The starting design is a nanobody (VHH) of 119 residues, and its target is 6-carboxy-5,6,7,8-tetrahydropterin synthase from Spirochaetota, possibly just one domain of it.

Target: MHSLMVKKDFIASHYLIGGDWGNESRPHAHRYVLELVLGGRTLNRHNYLVDIVEVEEVLTSLALRFKDKLLNELPEFEGQNPSIELFSRILCSAISERIAEVRISSLSVTLWENDSAWARYDISRE

Starting nanobody: QVQLVESGGGLVQPGGSLRLSCAASGSIANARLTGWYRQAPGEQRESVASMTSRGNTGYADSVKGRFTISRDNAKNTVALQMNSLKPEDTAVYYCHAQYERRGRTVSYWGQGTQVTVSS

Folding the sequences together gives this model.
């Protein structure tokens, strides 16, 4: 099993709904770090799992989508708390829709909201 | 529950063509990923061709330029056009569809159809 990790960071804001969260009920920013791990069993003729430039372009496009936004206002979150659990799923699903390489048998997105807290969502293509 | 039924397999001479079809009982348009896998005796199942919900396609290196995946959402079918067939393409071919349901991945597999390319 081969793995390739590519990461991208961006800043975005959110607030919590549906409870008494004090200051967390007001917009506040996080520096999110997105770590994408792509897995596969074989390499191509040139010993690559995937075209890393293509992967980096996908991550850049997604980072630009969310950068400097209030996540609560984006349709992806529609009325839901933009938790890193939900956000990691949204990101992993969006990446899976853009990468069709058959050598990729798994995708994993780990999303950090600070130095100590992350959530992960996994998609198996098998 | 989605049921997948493959058809179009058979015996063909090297250099020939076959078209596999996969009929689904549920909506193919709602699938996150659809595709074809194959398994030869004594080998691991391998992904041959895939199509994402956005229509992006991917192919195994061994079949690029010879195989084409397509999807007909109105007929709820996924097809694999296989041209310039070689003996090494001999395998059982499986249709696969993957959905996201309530935040979980759910996969469905067909029963498989035999493709034999005689040398």
């Amino acid at each position: 099993m081969h793995s390739l990790m590519v990461k991208k960071d961006f800043i975005a804001s959110h607030y919590l709904i549906g409870g008494d969260w004090g200051n967390e009920s007001r917009p506040h920013a996080h520096r999110y770090v997105l770590e994408l791990v792509l897995g596969g069993r074989t390499l191509n003729r040139h010993n690559y799992l995937v075209d890393i430039v293509e992967v980096e372009e996908v991550l850049t496009s997604l980072a630009l989508r969310f950068k400097d936004k209030l996540l609560n206002e984006l349709p992806e979150f529609e009325g839901q708390n933009p938790s890193i659990e939900l956000f990691s799923r949204i990101l992993c699903s969006a990446i899976s829709e853009r990468i069709a390489e058959v050598r990729i048998s798994s995708l994993s997105v780990t999303l950090w909201e600070n130095d100590s807290a992350w959530a992960r969502y996994d998609i198996s293509r098998e | 529950q989605v049921q997948l039924v493959e058809s179009g397999g058979g015996l063909v001479q090297p250099g020939g063509s076959l078209r596999l079809s996969c009929a689904a009982s549920g909506s193919i348009a709602n699938a996150r990923l659809t595709g074809w896998y194959r398994q030869a005796p004594g080998e691991q199942r391998e992904s041959v061709a895939s199509m994402t919900s956005r229509g992006n396609t991917g192919y195994a290196d061994s079949v690029k330029g010879r195989f084409t995946i397509s999807r007909d959402n109105a007929k709820n079918t996924v097809a694999l056009q296989m041209n310039s067939l070689k003996p090494e393409d001999t395998a059982v071919y499986y249709c696969h569809a993957q959905y996201e349901r309530r935040g979980r991945t759910v996969s469905y597999w067909g029963q498989g159809t035999q493709v034999t390319v005689s040398s």

Numbering is sequential along each chain, not by an antibody scheme. All structures and outcomes here are computed, so real binding may differ.

The nanobody's CDR2 sits against a target helix and the loop after it. Binder S50 and T52 hydrogen-bond to the backbone of target A100 and E97, and binder R54 rests on target E97 and R98. From the framework, D61 forms a salt bridge with target R103.

The target's last strand and tail supply another surface. Binder R32 and L33 pack against target I123 and R125, while binder G103, Q98 and Y37 hydrogen-bond to target Y121, S124 and R125, respectively. Nearby, binder E100 pairs with target R89.

Every swap is in the nanobody. Each mutant is built on and compared with the baseline, the best design so far.

## Mutant 1: CDR3

Should Q98Y be a priority when choosing binders to make? No, predicted binding falls. The glutamine hydrogen-bonds to the backbone of target S124, whereas the tyrosine mutant finds no reliable pose. A rigid ring may fit poorly beside this strand.

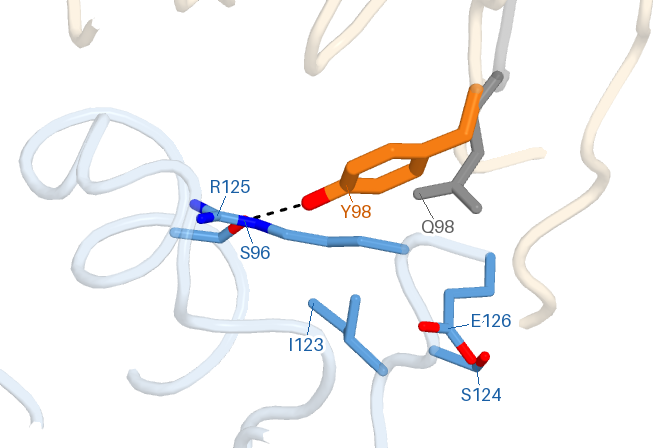
Q98Y near target I123, S124 and R125, with the old side chain gray, the new one orange and target residues blue. Throughout, dashed lines are the polar contacts of just the one model drawn; the text goes by what most predictions agree on, which may be fewer bonds.

## Mutant 2: CDR1 and CDR3

Are R32Y and G103Q tolerated together without loss of affinity? No, predicted affinity drops. Position 32 trades packing on target I123 for a brush with S93 and E97, and position 103 loses its backbone hydrogen bond to target Y121. New contacts elsewhere apparently fail to compensate, and either swap could be responsible.

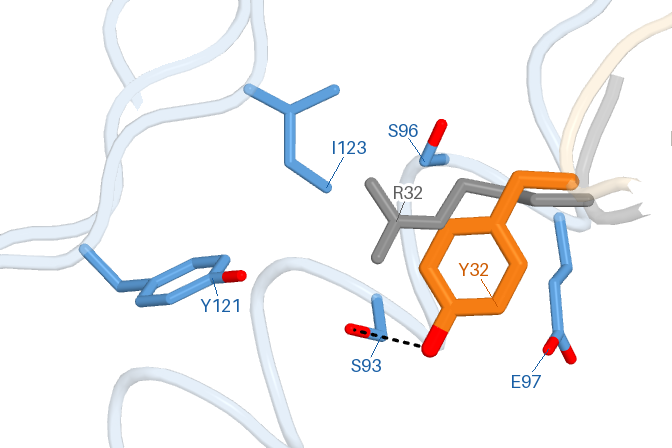
R32Y near target S93, E97 and I123.

## Mutant 3: CDR2

Say we engineer in S50E and Y59D: gain, loss or no real change? A large predicted loss, with no dependable pose. Binder S50 bonds to the backbone of target A100, while Y59 only grazes target V102. Two new carboxylates may be costly to bury beside these nonpolar residues.

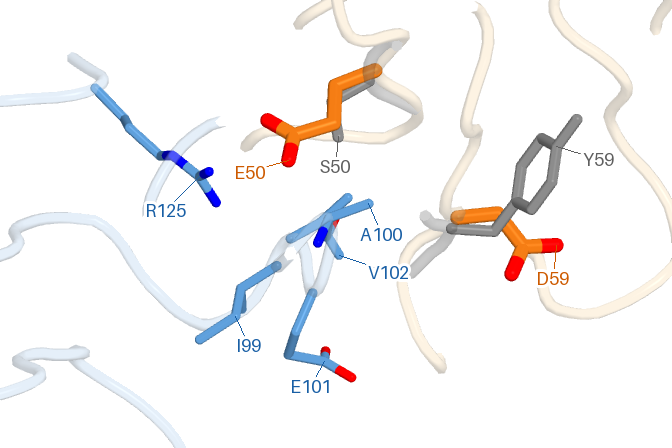
S50E and Y59D laid onto the baseline's pose, near target A100 and V102.

## Mutant 4: CDR2

Which way does affinity move with G58S? Upward, in the prediction. Glycine hardly reaches the target loop, but serine packs against its A100 and E101 and hydrogen-bonds to its V102 backbone. A small hydroxyl seems well suited to that exposed backbone. Binder R32 also gains packing on target S96. G58S joins the baseline.

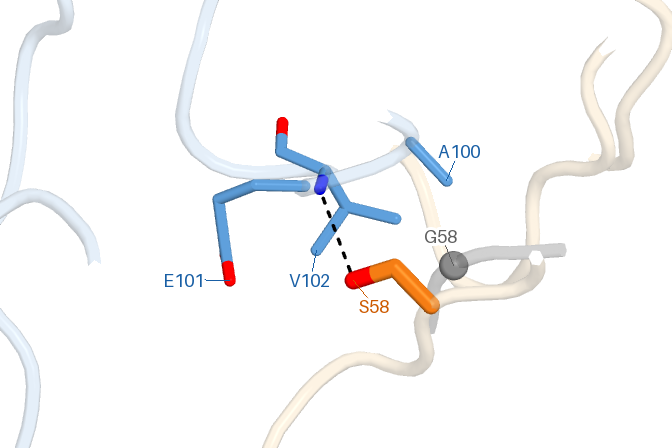
G58S beside target A100, E101 and V102.

## Mutant 5: CDR1

What is R32G likely to do to binding? It is predicted to diminish it sharply. Arginine packs against target S96 and I123, and with glycine the pose becomes uncertain. This particular baseline may depend on that bridge between helix and strand.

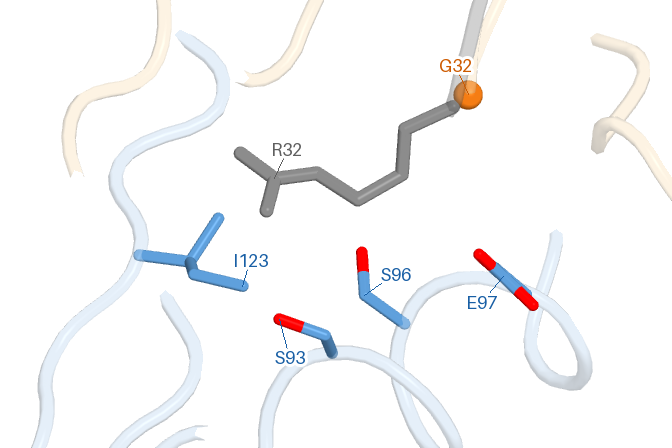
R32G near target S96 and I123.

## Mutant 6: CDR2 and CDR3

Does Y59F with G103L deserve priority? No, predicted binding falls steeply. Phenylalanine skims target V102 just as tyrosine does. Leucine packs on target R89 in place of glycine's backbone bond to target Y121, and binder R32 slips off target S96. The contacts point toward G103L, but the swaps are not separated.

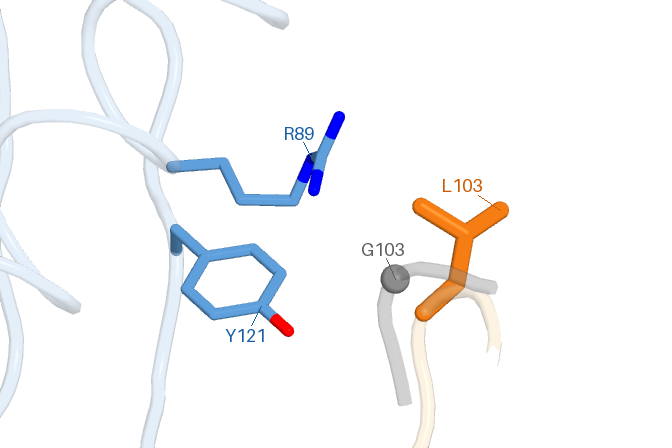
G103L near target R89 and Y121.

## Mutant 7: CDR3

Is Q98L tolerated? No, computed affinity declines. Leucine packs against target R125 but cannot keep glutamine's hydrogen bond to target S124. Binder R32 leaves target S96 and I123 for a salt bridge with E97. Despite new contacts from binder T105 and S107, this rearrangement may be the cost.

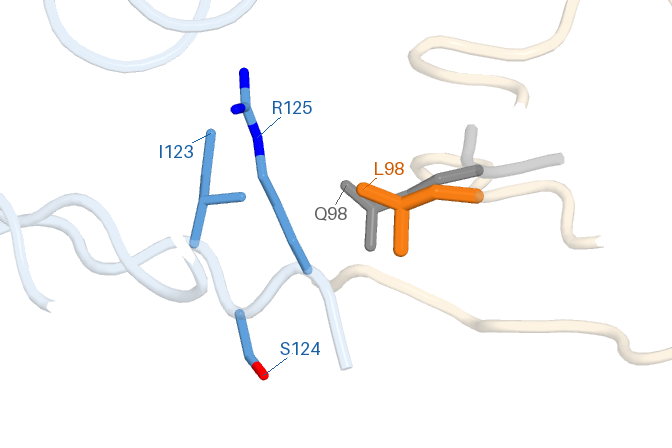
Q98L beside target I123, S124 and R125.

## Mutant 8: CDR3

Suppose we introduce S107P: does binding gain, lose or hold? It is predicted to lose. Serine just brushes target E126, and proline makes no lasting contact. So small a change explains little, though proline may distort the nanobody's own backbone.

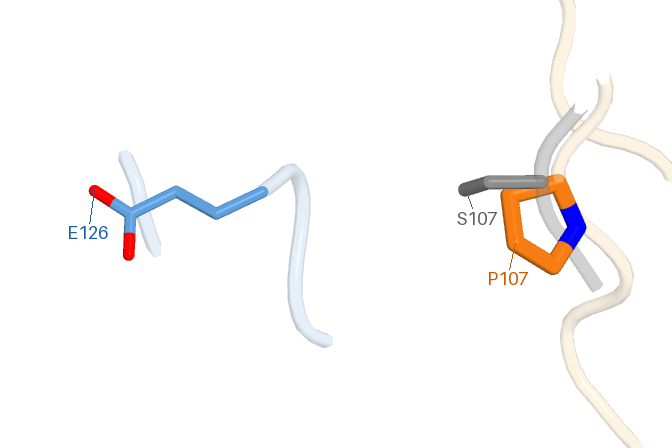
S107P near target E126.

## Mutant 9: CDR1 and CDR3

Where does affinity go with N30D and Q98L? Downward, by prediction. Neither residue at position 30 holds a target contact. Leucine again exchanges the bond to target S124 for packing on R125, and binder R32 again leaves target S96 and I123, echoing Q98L alone.

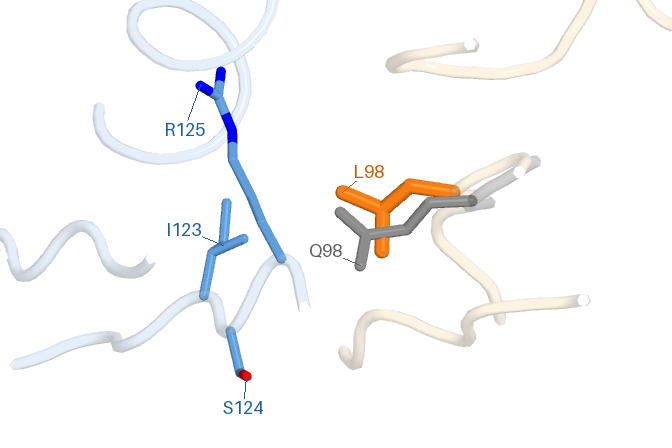
Q98L near target I123, S124 and R125.

## Mutant 10: CDR3

What should we expect from S107N? Stronger predicted binding. Where serine only grazes target E126, asparagine hydrogen-bonds to the backbone of both S124 and E126, plausibly because its amide reaches farther and can donate and accept. Binder H96 also bonds to the backbone of target R125, and binder W109 packs on target E126. S107N is carried forward.

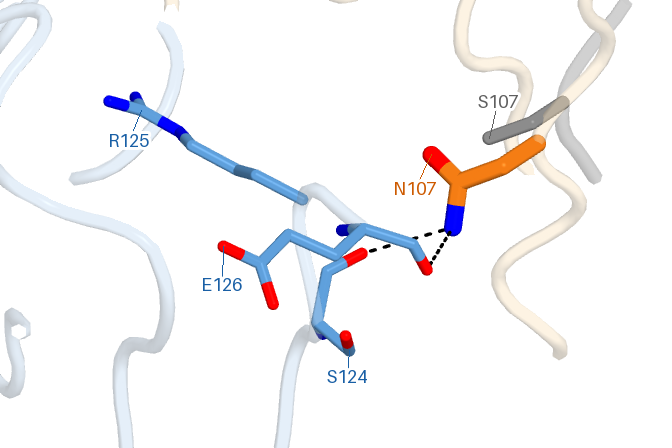
S107N beside target S124, R125 and E126.

## Mutant 11: CDR2 and CDR3

Should T52S with N107P be prioritized? No, predicted binding falls a long way, and no convincing pose remains. Serine lacks the methyl that may help threonine pack on target E97 and A100. Proline cannot reproduce asparagine's bonds to target S124 and E126. Both changes could contribute.

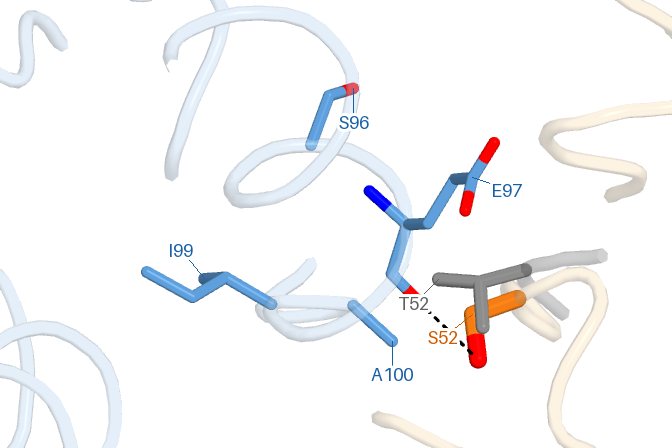
T52S near target E97 and A100.

## Mutant 12: CDR2

Can the baseline tolerate S58G? No, modelled affinity is reduced. Returning to glycine removes the hydrogen bond to target V102 and the packing on A100 and E101, supporting the idea that serine helps secure this loop.

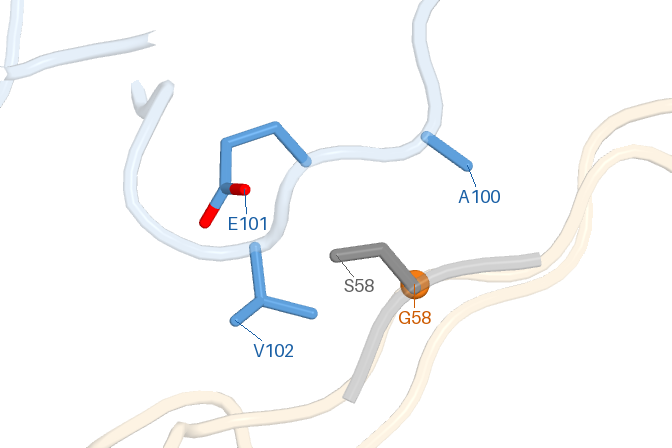
S58G beside target A100, E101 and V102.

## Mutant 13: CDR1

Say we make N30D alone: gain, loss or neither? No real change is predicted. Neither asparagine nor aspartate keeps contact with the target, so the added charge probably has little to act on. The baseline stays.

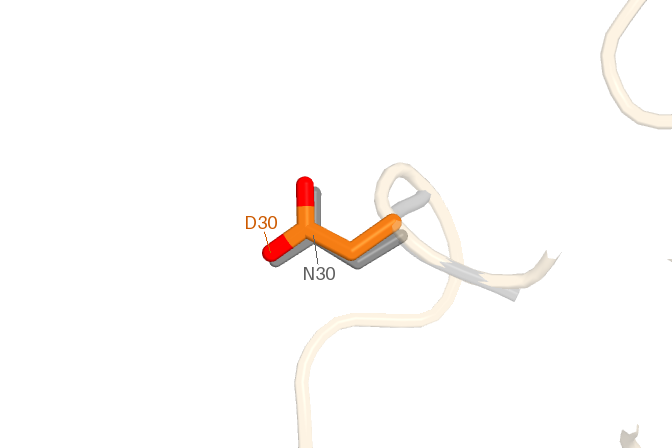
N30D, with no target residue close enough to draw.

## Mutant 14: CDR1

Which direction does affinity take with N30D and R32G? Predicted affinity stays about level, and the baseline stands. Glycine gives up arginine's hydrogen bond to target S93 and packing on E97 and I123, while binder T105 gains contact with target I123. Perhaps N107's hold on the tail now makes arginine dispensable, although N30D could also play a part.

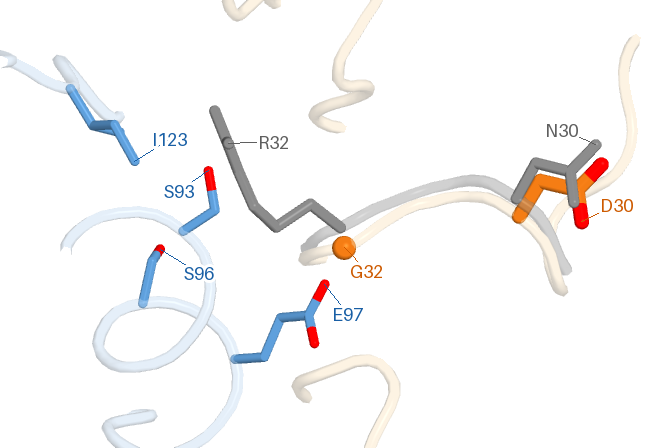
R32G and N30D, with target S93, E97 and I123.

## Mutant 15: CDR1 and CDR3

What are R32G and Q98L together likely to do? They are predicted to enhance binding. Arginine's contacts and glutamine's bond to target S124 disappear. Leucine lightly touches target S96 and I123 through R125, and binder N107 gains packing on target R125. Each swap alone scores against an earlier baseline as a loss, so context matters: removing arginine may make room for leucine while N107 holds the strand. Both swaps enter the baseline.

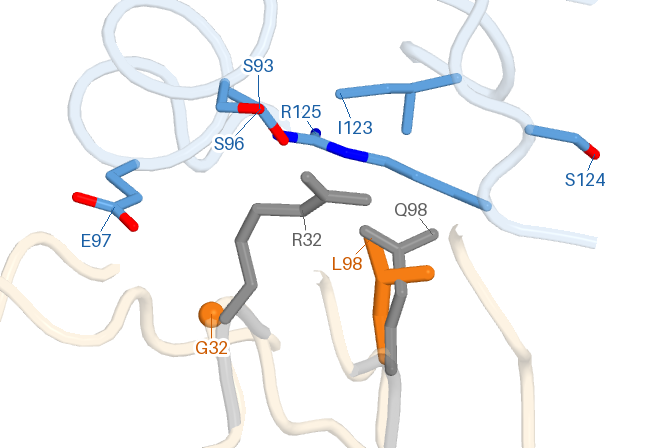
Q98L and R32G near target S96, E97, I123 and S124.

## Mutant 16: CDR1 and CDR2

Is G32A with S53E worth prioritizing? No, predicted binding drops heavily. Alanine grazes target E97 much as glycine does, but glutamate replaces serine's light touch with a negative charge beside that same acidic residue. Repulsion is a plausible cause, though S53E is not tested alone.

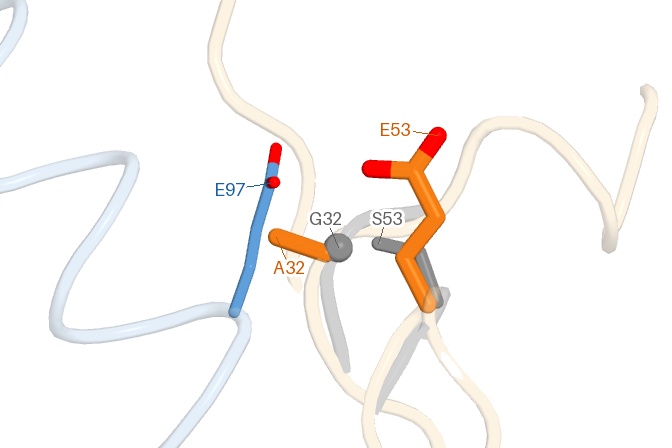
S53E and G32A near target E97.

## Mutant 17: CDR2 and CDR3

Are S58G and T105H tolerated together? Yes, and predicted affinity even improves. Glycine again surrenders the bond to target V102. Threonine packs only on target I123, whereas histidine packs on S93, Y121 and I123 and hydrogen-bonds to S93 and Y121. Since S58G alone hurts an earlier baseline, the polar ring spanning helix and strand probably supplies the gain. Both swaps are kept.

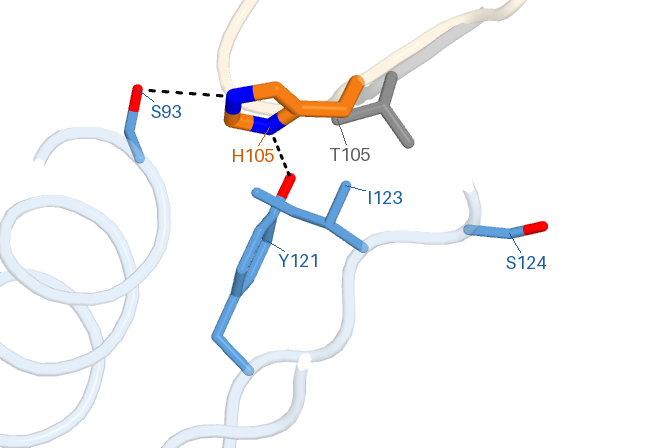
T105H among target S93, Y121 and I123.

## Mutant 18: CDR2

Suppose we add N56I and G58Y: gain, loss or no change? A large loss is predicted. Both turn faint contacts into firmer ones, isoleucine on target R98 and tyrosine on target A100 through V102, with a hydrogen bond to E101. However, binder Y37, R45 and D61 lose their bonds to target R125, R41 and R103, respectively. The added bulk may lever the framework away.

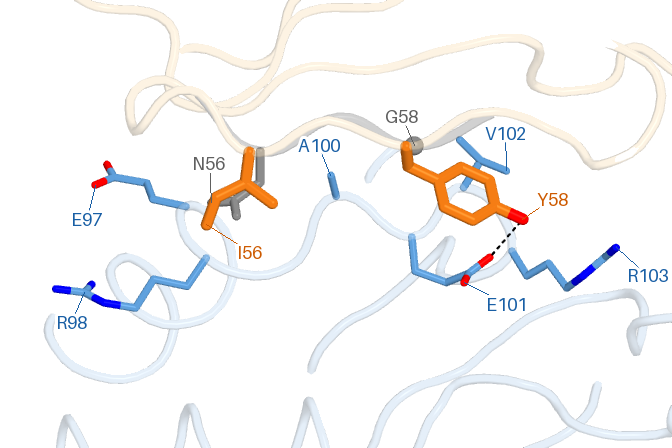
G58Y and N56I near target R98, A100, E101 and V102.

## What the target wants

The best design is mutant 17, with a confidently modelled interface and far better predicted binding than the start. It carries R32G, Q98L, T105H and S107N, with position 58 back at glycine.

Final nanobody: QVQLVESGGGLVQPGGSLRLSCAASGSIANAGLTGWYRQAPGEQRESVASMTSRGNTGYADSVKGRFTISRDNAKNTVALQMNSLKPEDTAVYYCHALYERRGRHVNYWGQGTQVTVSS

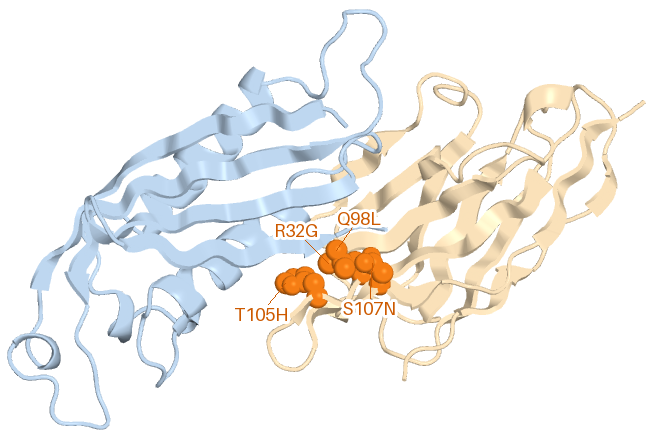
The final complex, with the target pale blue, the binder pale orange and side chains that differ from the start as orange spheres.

The predictions favor polar groups that meet the backbone of the target's last strand and tail, supplied by binder Y37, H96 and N107. They also favor histidine at binder 105, between target S93, Y121 and I123, although its benefit is seen only alongside another swap. Glycine at binder 32 and leucine at 98 are favored as a pair, with N107 present.

Along target E97 to V102, the predictions favor small hydroxyl residues at binder 50 and 52, and serine at 58, where glycine is workable. Binder D61 and E100 supply acidic partners for target R103 and R89 in both the starting and final designs.

The predictions disfavor tyrosine at binder 98 and proline at 107. Judging only from paired swaps, they also disfavor acids at binder 50, 53 and 59, bulk at 56 and 58, and replacing binder G103.